The target was a Knr4/Smi1-like domain-containing protein from Rhodobacterales. Its binding site combined a helical stretch rich in phenylalanine and threonine with neighbouring loops and strands, and was dotted with acidic residues. The binder was a 91-residue minibinder that met this surface with its first two helices.

Target sequence: MFKDKDWHVQIGAAPTELDDLMAASGNSLPDDYLSFLSMSNGGEGPLSIDPLNLVLDDAAFVAETMRAGTFATFFPGLIVIGSNGAGEAIAFDFRRGEANGIVYFDVTNSDLSESIQPLAASFTELMSLVNPREA

Starting binder sequence: SKMEEELKLLGEFLMIIRENKDKIDLEEMKDVVTMLQDLIRQYPDPKKKEEILKDLEEIKEIIRKHVKDEEVREKFINVIDKIIEIVKKRN

In silico complex, binder last:
Amino acid sequence: MFKDKDWHVQIGAAPTELDDLMAASGNSLPDDYLSFLSMSNGGEGPLSIDPLNLVLDDAAFVAETMRAGTFATFFPGLIVIGSNGAGEAIAFDFRRGEANGIVYFDVTNSDLSESIQPLAASFTELMSLVNPREA
Amino acid sequence: SKMEEELKLLGEFLMIIRENKDKIDLEEMKDVVTMLQDLIRQYPDPKKKEEILKDLEEIKEIIRKHVKDEEVREKFINVIDKIIEIVKKRN
């Protein structure tokens, strides 16, 4: 629920945008993430832990970075879905072949195995880390 | 694809950083990458064309000021110039 979170919501993704993302990712992306994009196609909110902010990319942007290979060469096995707005990427960790939580890392770092930090076990957990809205 | 060519160029920019990390200030280039990502996200909005071009020129000035190695500086500038050409062709 967005109403209890400090989340700048976006209009939800169209089914065609989600289909395109699923095609670009080989249908590997978790259902809780795809369901969230159907309700808020990207967005932004502060996190209670490092990296302290989540700028979530919309479905089309993620699909296009995957097709372009923007991150794949440096960060094999990571699907970048956002950033902290200050040079740290936030990604699903597929380094073991299937989704294994969400990590963050410095986009300029070439030493992948030592620089990747765990962030959340799932997208649902990631969203639980967004700060509460002051009612 | 609406922004695939720009995203390939962002990938090339990141490759230059990786290949030359001993010749650049990584914190400064991290800021530049953040600026580039933000500009590419705005690319589809034709109302922002002039602002995007101004910011891309500013990125080139940051690169000229902080990247001392001429060969590495030229590589970065060439990537930014390609992005500028793509943005200009929208009109």

Every structure and binding outcome here was computed, and none was measured. Each candidate was made from, and compared with, the best design up to that point, called the parent sequence.

## Candidate 1: K8R/V33I/T34S

Binder K8, in helix 1, rested against target A68. In helix 2, V33 touched target V107 and T34 hydrogen-bonded to the backbone of target G87. Edited by K8R/V33I/T34S, the binder was predicted to bind far less strongly. No reliable pose emerged, so it was unclear which of these conservative changes was responsible.

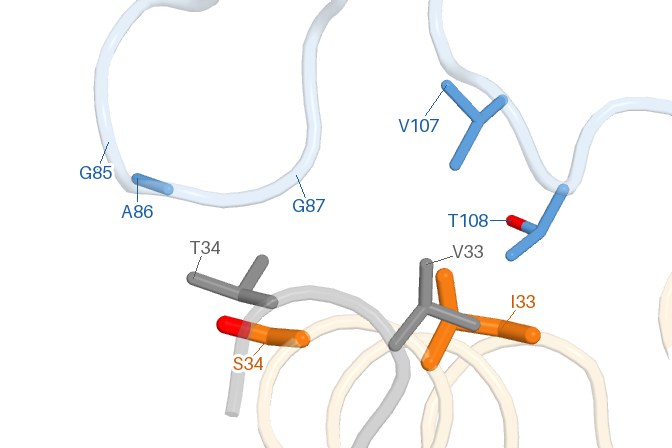
T34S and V33I near target G85–G87, V107 and T108, with old side chains in gray, new ones in orange and target residues in blue. In every panel, a dashed line is a polar contact in that particular model; the text goes by what most predictions agree on, which may be fewer bonds.

## Candidate 2: K2R/M3R/K30Y

At the start of helix 1, binder K2 grazed target E64, while M3 lay against F61 and E64. K30, in helix 2, touched target G87 and T108 and formed a salt bridge with D106. Carrying K2R/M3R/K30Y, the modelled complex appeared about as stable as before, and the parent sequence was kept.

R2 remained peripheral, and R3 formed a salt bridge with E64. Y30 gave up the D106 bridge but hydrogen-bonded to the backbone of target G87 and E88. Gains and losses may have cancelled.

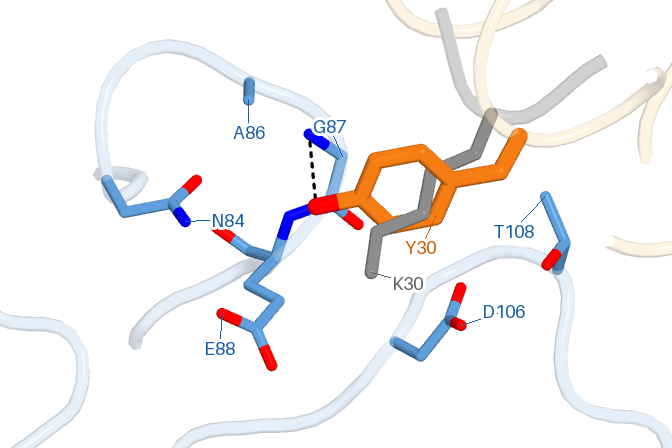
K30Y beside target A86, G87, E88, D106 and T108.

## Candidate 3: M3D

This change put a short acidic side chain where the binder's methionine had covered target F61 and E64. With M3D, the binder likely ranked below the parent sequence in predicted binding. It had no dependable pose, but aspartate would plausibly repel E64 and offer little to the ring of F61.

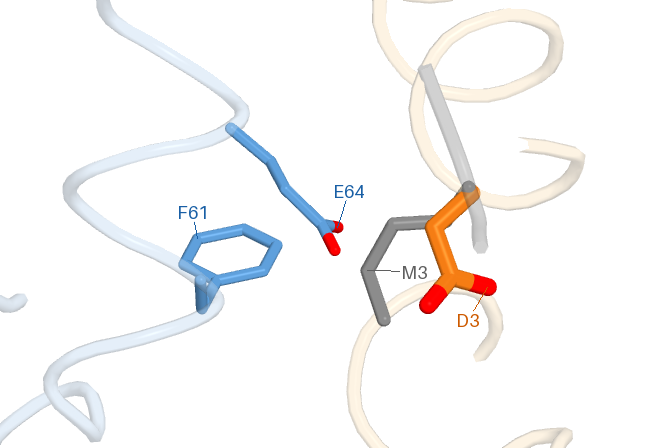
M3D beside target F61 and E64.

## Candidate 4: M3E

Glutamate, closer in length to methionine, took the same binder position against target F61 and E64. After M3E, the binder showed a large loss in predicted affinity and could not be placed with confidence. Extra reach did not help, suggesting that negative charge was the problem with both acids.

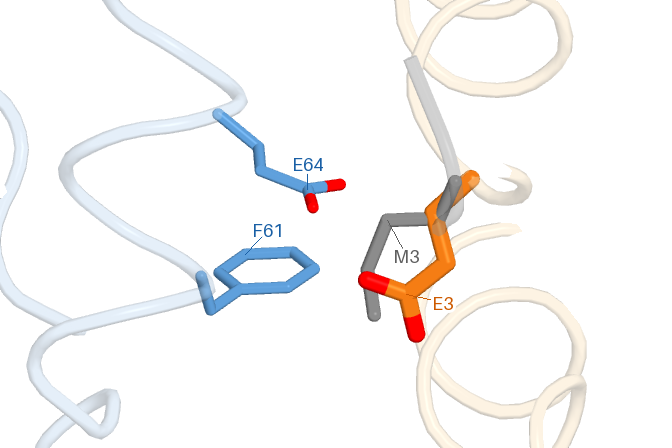
M3E beside target F61 and E64.

## Candidate 5: L10S

Binder L10, in helix 1, sat against target T70. Following L10S, predicted binding was sharply reduced, and the pose became uncertain. Small, polar serine probably could not replace leucine's nonpolar contact, and may also have supported the helix less well.

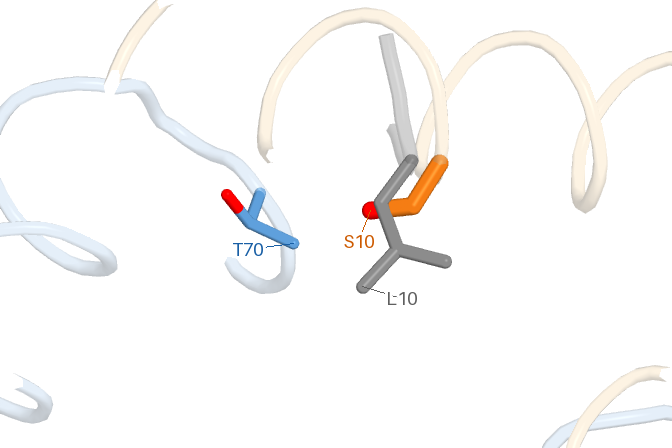
L10S next to target T70.

## Candidate 6: I17H

Further along helix 1, binder I17 leaned on T108 in a target loop. Edited by I17H, the binder was expected to bind much less strongly. There was no trustworthy pose to inspect, though a flat, polar ring may have fitted poorly into space shaped around isoleucine.

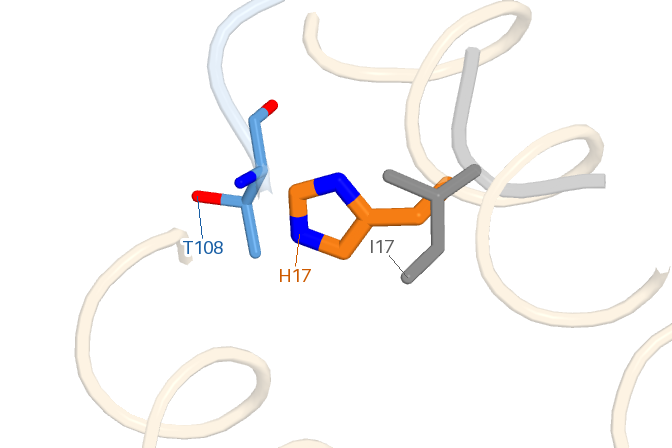
I17H next to target T108.

## Candidate 7: L7E/I17L/T34E

Binder L7 nestled among target F61, E64 and T65, with a backbone hydrogen bond to T70. I17 touched target T108, and T34 bonded to the G87 backbone. Carrying L7E/I17L/T34E, the modelled complex appeared far less stable than that of the parent sequence, and no clear pose was found. Burying an acid near E64 looked costly, but any of the changes could have contributed.

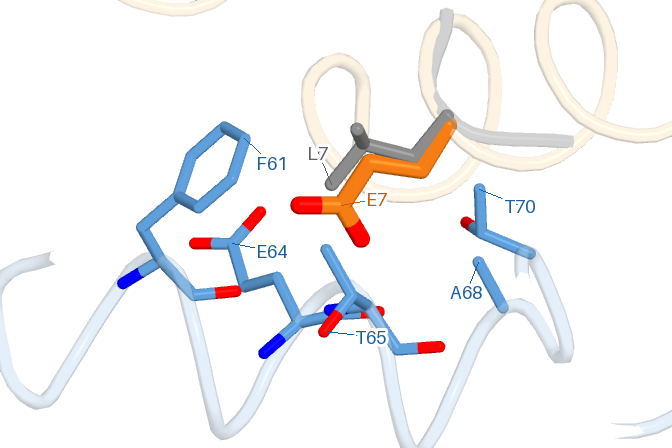
L7E, with the variant laid onto the earlier design's pose, among target F61, E64, T65, A68 and T70.

## Candidate 8: L7V/L14V/R41G

In helix 1, binder L7 lay against target F61, E64 and T65, and L14 against F71. R41, in helix 2, paired with target D57 and touched F61. With L7V/L14V/R41G, the binder was predicted to rank below the parent sequence, without a settled pose. Every change shortened a contacting side chain, so lost packing and the missing charge were both plausible causes.

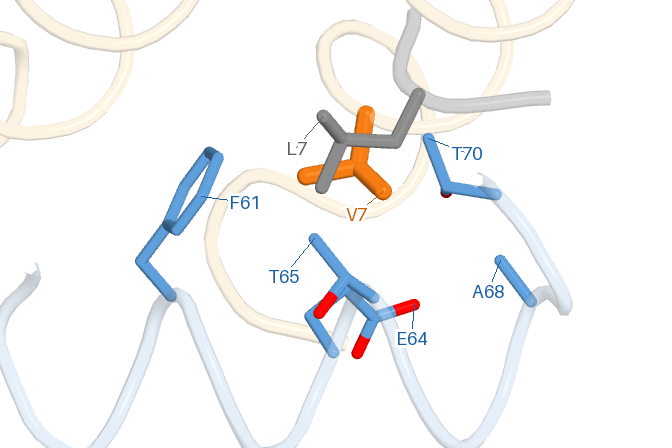
L7V among target F61, E64, T65, A68 and T70.

## Candidate 9: S1K/K30N/T34M

The binder's N-terminal S1 hydrogen-bonded to target E64, while K30 paired with D106 and T34 bonded to the G87 backbone. After S1K/K30N/T34M, predicted affinity fell steeply, and the binder's position was unresolved. Asparagine could not keep a salt bridge, and methionine may have crowded the target loop, but neither effect was isolated.

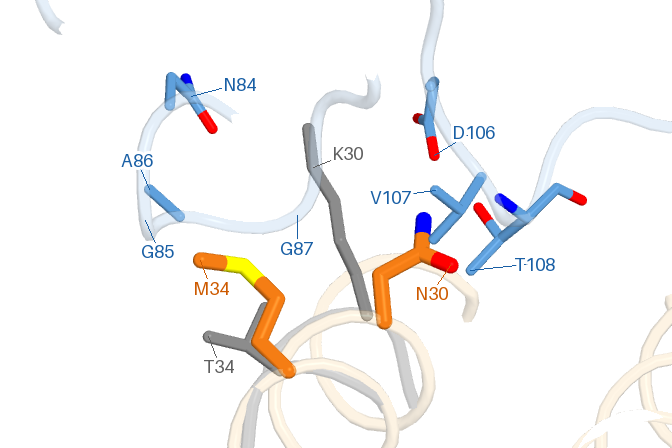
K30N and T34M, with the variant laid onto the earlier design's pose, near target N84–G87 and D106–T108.

## Candidate 10: K2G

This change removed the side chain of binder K2, which only brushed target E64. Following K2G, predicted binding was essentially unaltered, and the parent sequence stayed. G2 was just as marginal a contact, suggesting that this side chain contributed little.

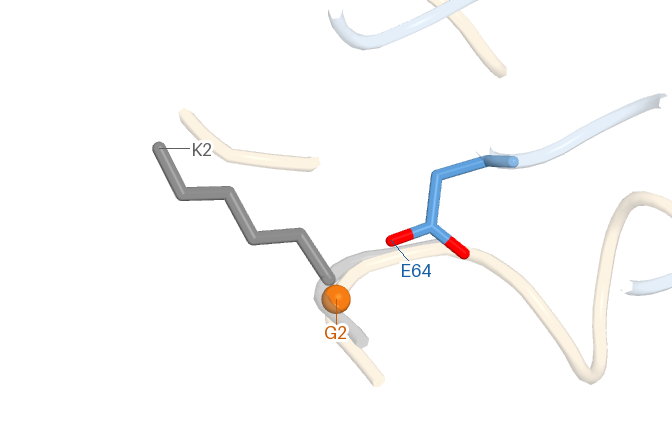
K2G near target E64.

## Candidate 11: M3R

Arginine now replaced binder M3, against target F61 and E64, with no accompanying changes. Edited by M3R, the binder was predicted to bind far more strongly, and this became the parent sequence.

R3 kept both contacts and added a salt bridge with E64. Nearby, binder E4 traded its contact with target A68 for a salt bridge with R67, while S1 lost its hydrogen bond. Arginine probably suited the spot because its hydrocarbon stem could cover F61 while its charged tip met E64. In candidate 2, the other changes had apparently cancelled this benefit, with K30Y the likelier cause given the tolerance at position 2.

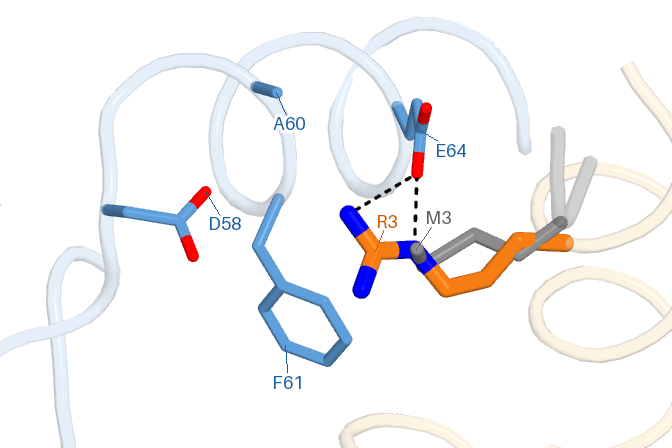
M3R beside target D58, A60, F61 and E64.

## Candidate 12: R3M/R18I/V32I

Binder R3 paired with target E64. In the new parent sequence, R18 of helix 1 touched target F74, F75, T108 and S110 and hydrogen-bonded to the V107 backbone. V32, in helix 2, had no lasting target contact. Carrying R3M/R18I/V32I, the modelled complex appeared less stable.

The R3 and E4 salt bridges disappeared. I18 kept the packing but lost the hydrogen bond, and I32 stayed off the interface. Undoing M3R could have explained the decline without any effect from the others.

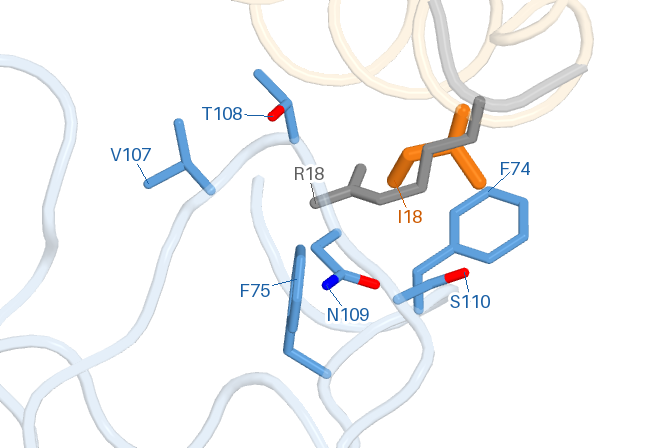
R18I among target F74, F75 and V107–S110.

## Candidate 13: S1H/R18L/R41K

Binder S1 now only skimmed target E64, R18 reached F74, F75 and the V107 backbone, and R41 paired with D57. With S1H/R18L/R41K, the binder was predicted to rank far below the parent sequence.

H1 made no lasting contact, and K41 preserved the D57 bridge. L18 gained target N109 but lost F75 and the backbone hydrogen bond. That bond, which leucine's side chain cannot make, may have mattered, although the changes were not separated.

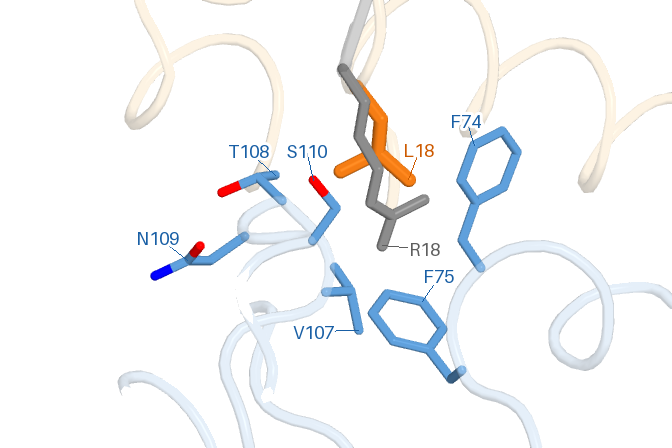
R18L among target F74, F75 and V107–S110.

## Candidate 14: R3F

An aromatic ring replaced binder R3, which had covered target F61 and paired with E64. After R3F, the binder showed a large drop in computed affinity. F3 still touched both residues, but its salt bridge was gone, as was the one between binder E4 and target R67. Nonpolar contact alone apparently could not substitute for positive charge here.

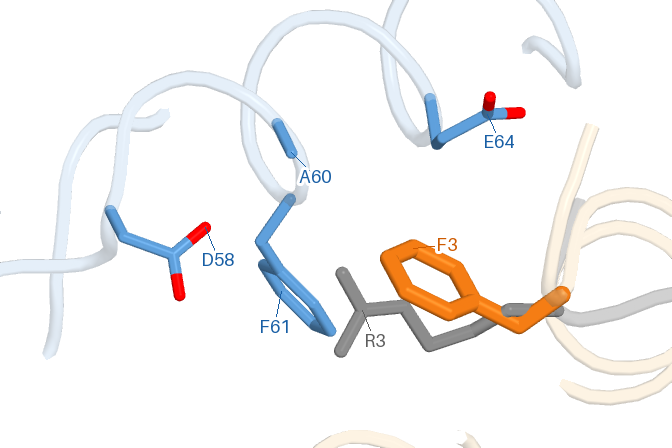
R3F beside target D58, A60, F61 and E64.

## Candidate 15: S1T/R18P/K30L

Binder S1 lay at the fringe near target E64, R18 bonded to the V107 backbone, and K30 paired with D106. Following S1T/R18P/K30L, predicted binding was greatly reduced, with no convincing pose. Proline may have distorted helix 1, and leucine removed a charge facing an acidic patch, but their shares were unknown.

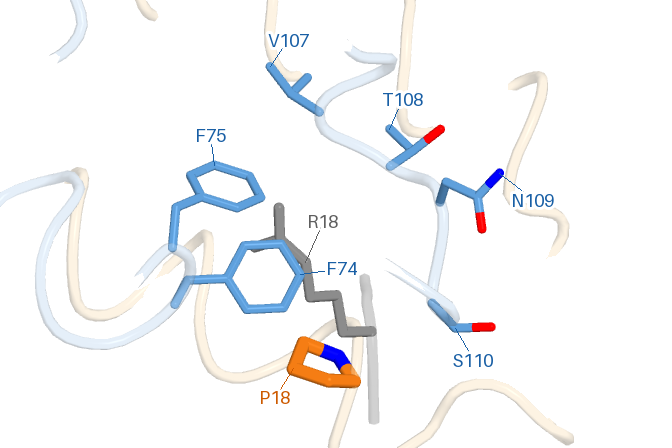
R18P among target F74, F75 and V107–S110.

## Candidate 16: R41W

Binder R41 lay against target F61 and formed a salt bridge with D57. Edited by R41W, the binder was expected to bind less strongly. W41 still touched F61 and found a hydrogen bond to target D58, but this neutral interaction probably did not make up for the lost charge pair.

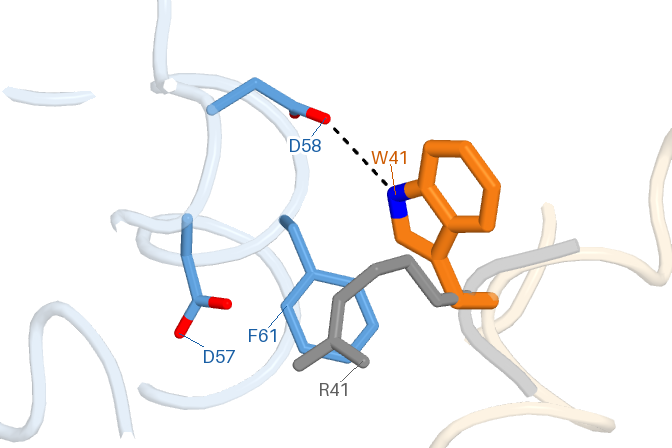
R41W beside target D57, D58 and F61.

## Candidate 17: S1R

This change added a positive side chain at binder S1, which had only slight contact with target E64. Carrying S1R, the modelled complex appeared less stable than that of the parent sequence.

R1 hardly engaged E64. Binder R3 gained a salt bridge with target D58, but M15 lost target T73, and R18 lost F75 and its bond to V107. Those distant losses may have mattered, though the contacts did not explain how the change caused them.

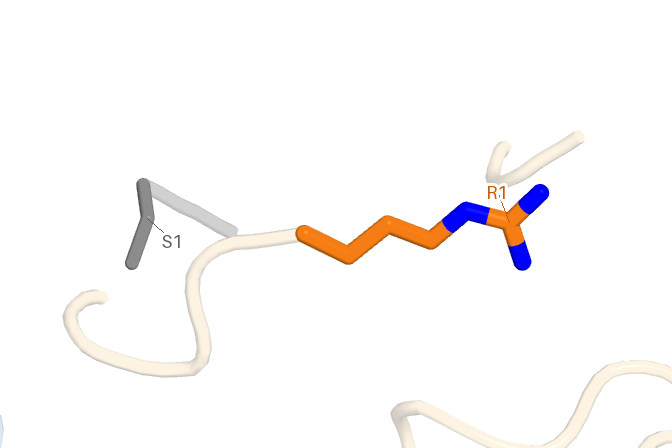
S1R, with the old binder laid onto the new pose and no target residue close enough to be drawn.

## Candidate 18: R18H/T34G/I59V

Binder R18 touched target F74, F75, T108 and S110 and bonded to the V107 backbone. T34 bonded to the G87 backbone, while I59, in helix 3, had no regular target contact. With R18H/T34G/I59V, the binder was predicted to rank above the parent sequence, and all three changes were kept.

H18 preserved arginine's contacts, adding target N109 and a hydrogen bond to S110. G34 only grazed target G85–G87, and V59 stayed off the interface. Elsewhere, binder S1 regained its bond to E64, R3 also paired with D58, and K30 exchanged D106 for E88. Histidine's ability to pack and hydrogen-bond offered an attractive explanation, but no change was tested alone.

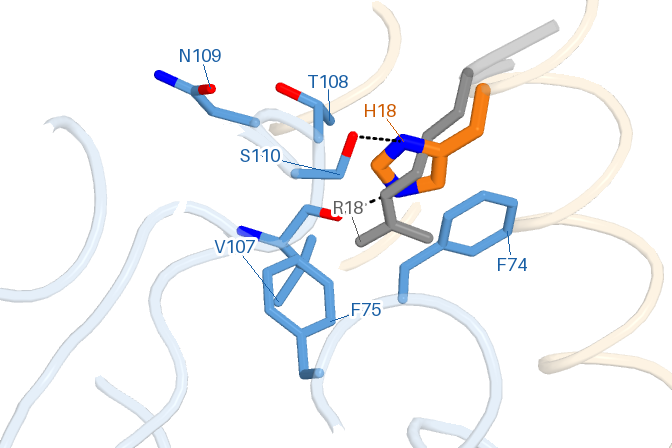
R18H among target F74, F75 and V107–S110.

## The final design

Candidate 18 was the best overall, differing from the start by M3R/R18H/T34G/I59V. Its predicted binding was far better than the starting binder's, and its interface was modelled with confidence.

Final binder sequence: SKREEELKLLGEFLMIIHENKDKIDLEEMKDVVGMLQDLIRQYPDPKKKEEILKDLEEVKEIIRKHVKDEEVREKFINVIDKIIEIVKKRN

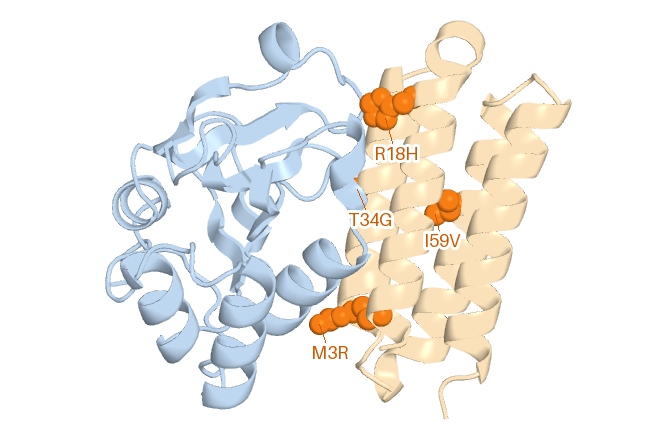
The whole final complex, with the target pale blue, the binder pale orange and side chains that differ from the start as orange spheres.

## What this target wanted

The predictions favored positive charge placed to reach the target's acids. The clearest case was binder R3, against D58, F61 and E64. R41 paired with target D57 and K30 with E88 or D106, while binder E4 complemented target R67.

They also favored keeping the nonpolar face of helix 1: L7, L10, L14, M15 and I17, set against target F61, T70, F71, F74 and T108. Only L10 and I17 were probed individually. At binder position 18, the better designs had a side chain able both to pack against F74 and F75 and to hydrogen-bond to the V107–S110 loop. Position 2 was permissive, and the hydrogen bond from T34 was dispensable in the final combination.

The predictions argued against acids or phenylalanine at binder position 3, serine at 10, histidine at 17, tryptophan at 41 and arginine at 1. Positive charge seemed to help only where it could reach a partner.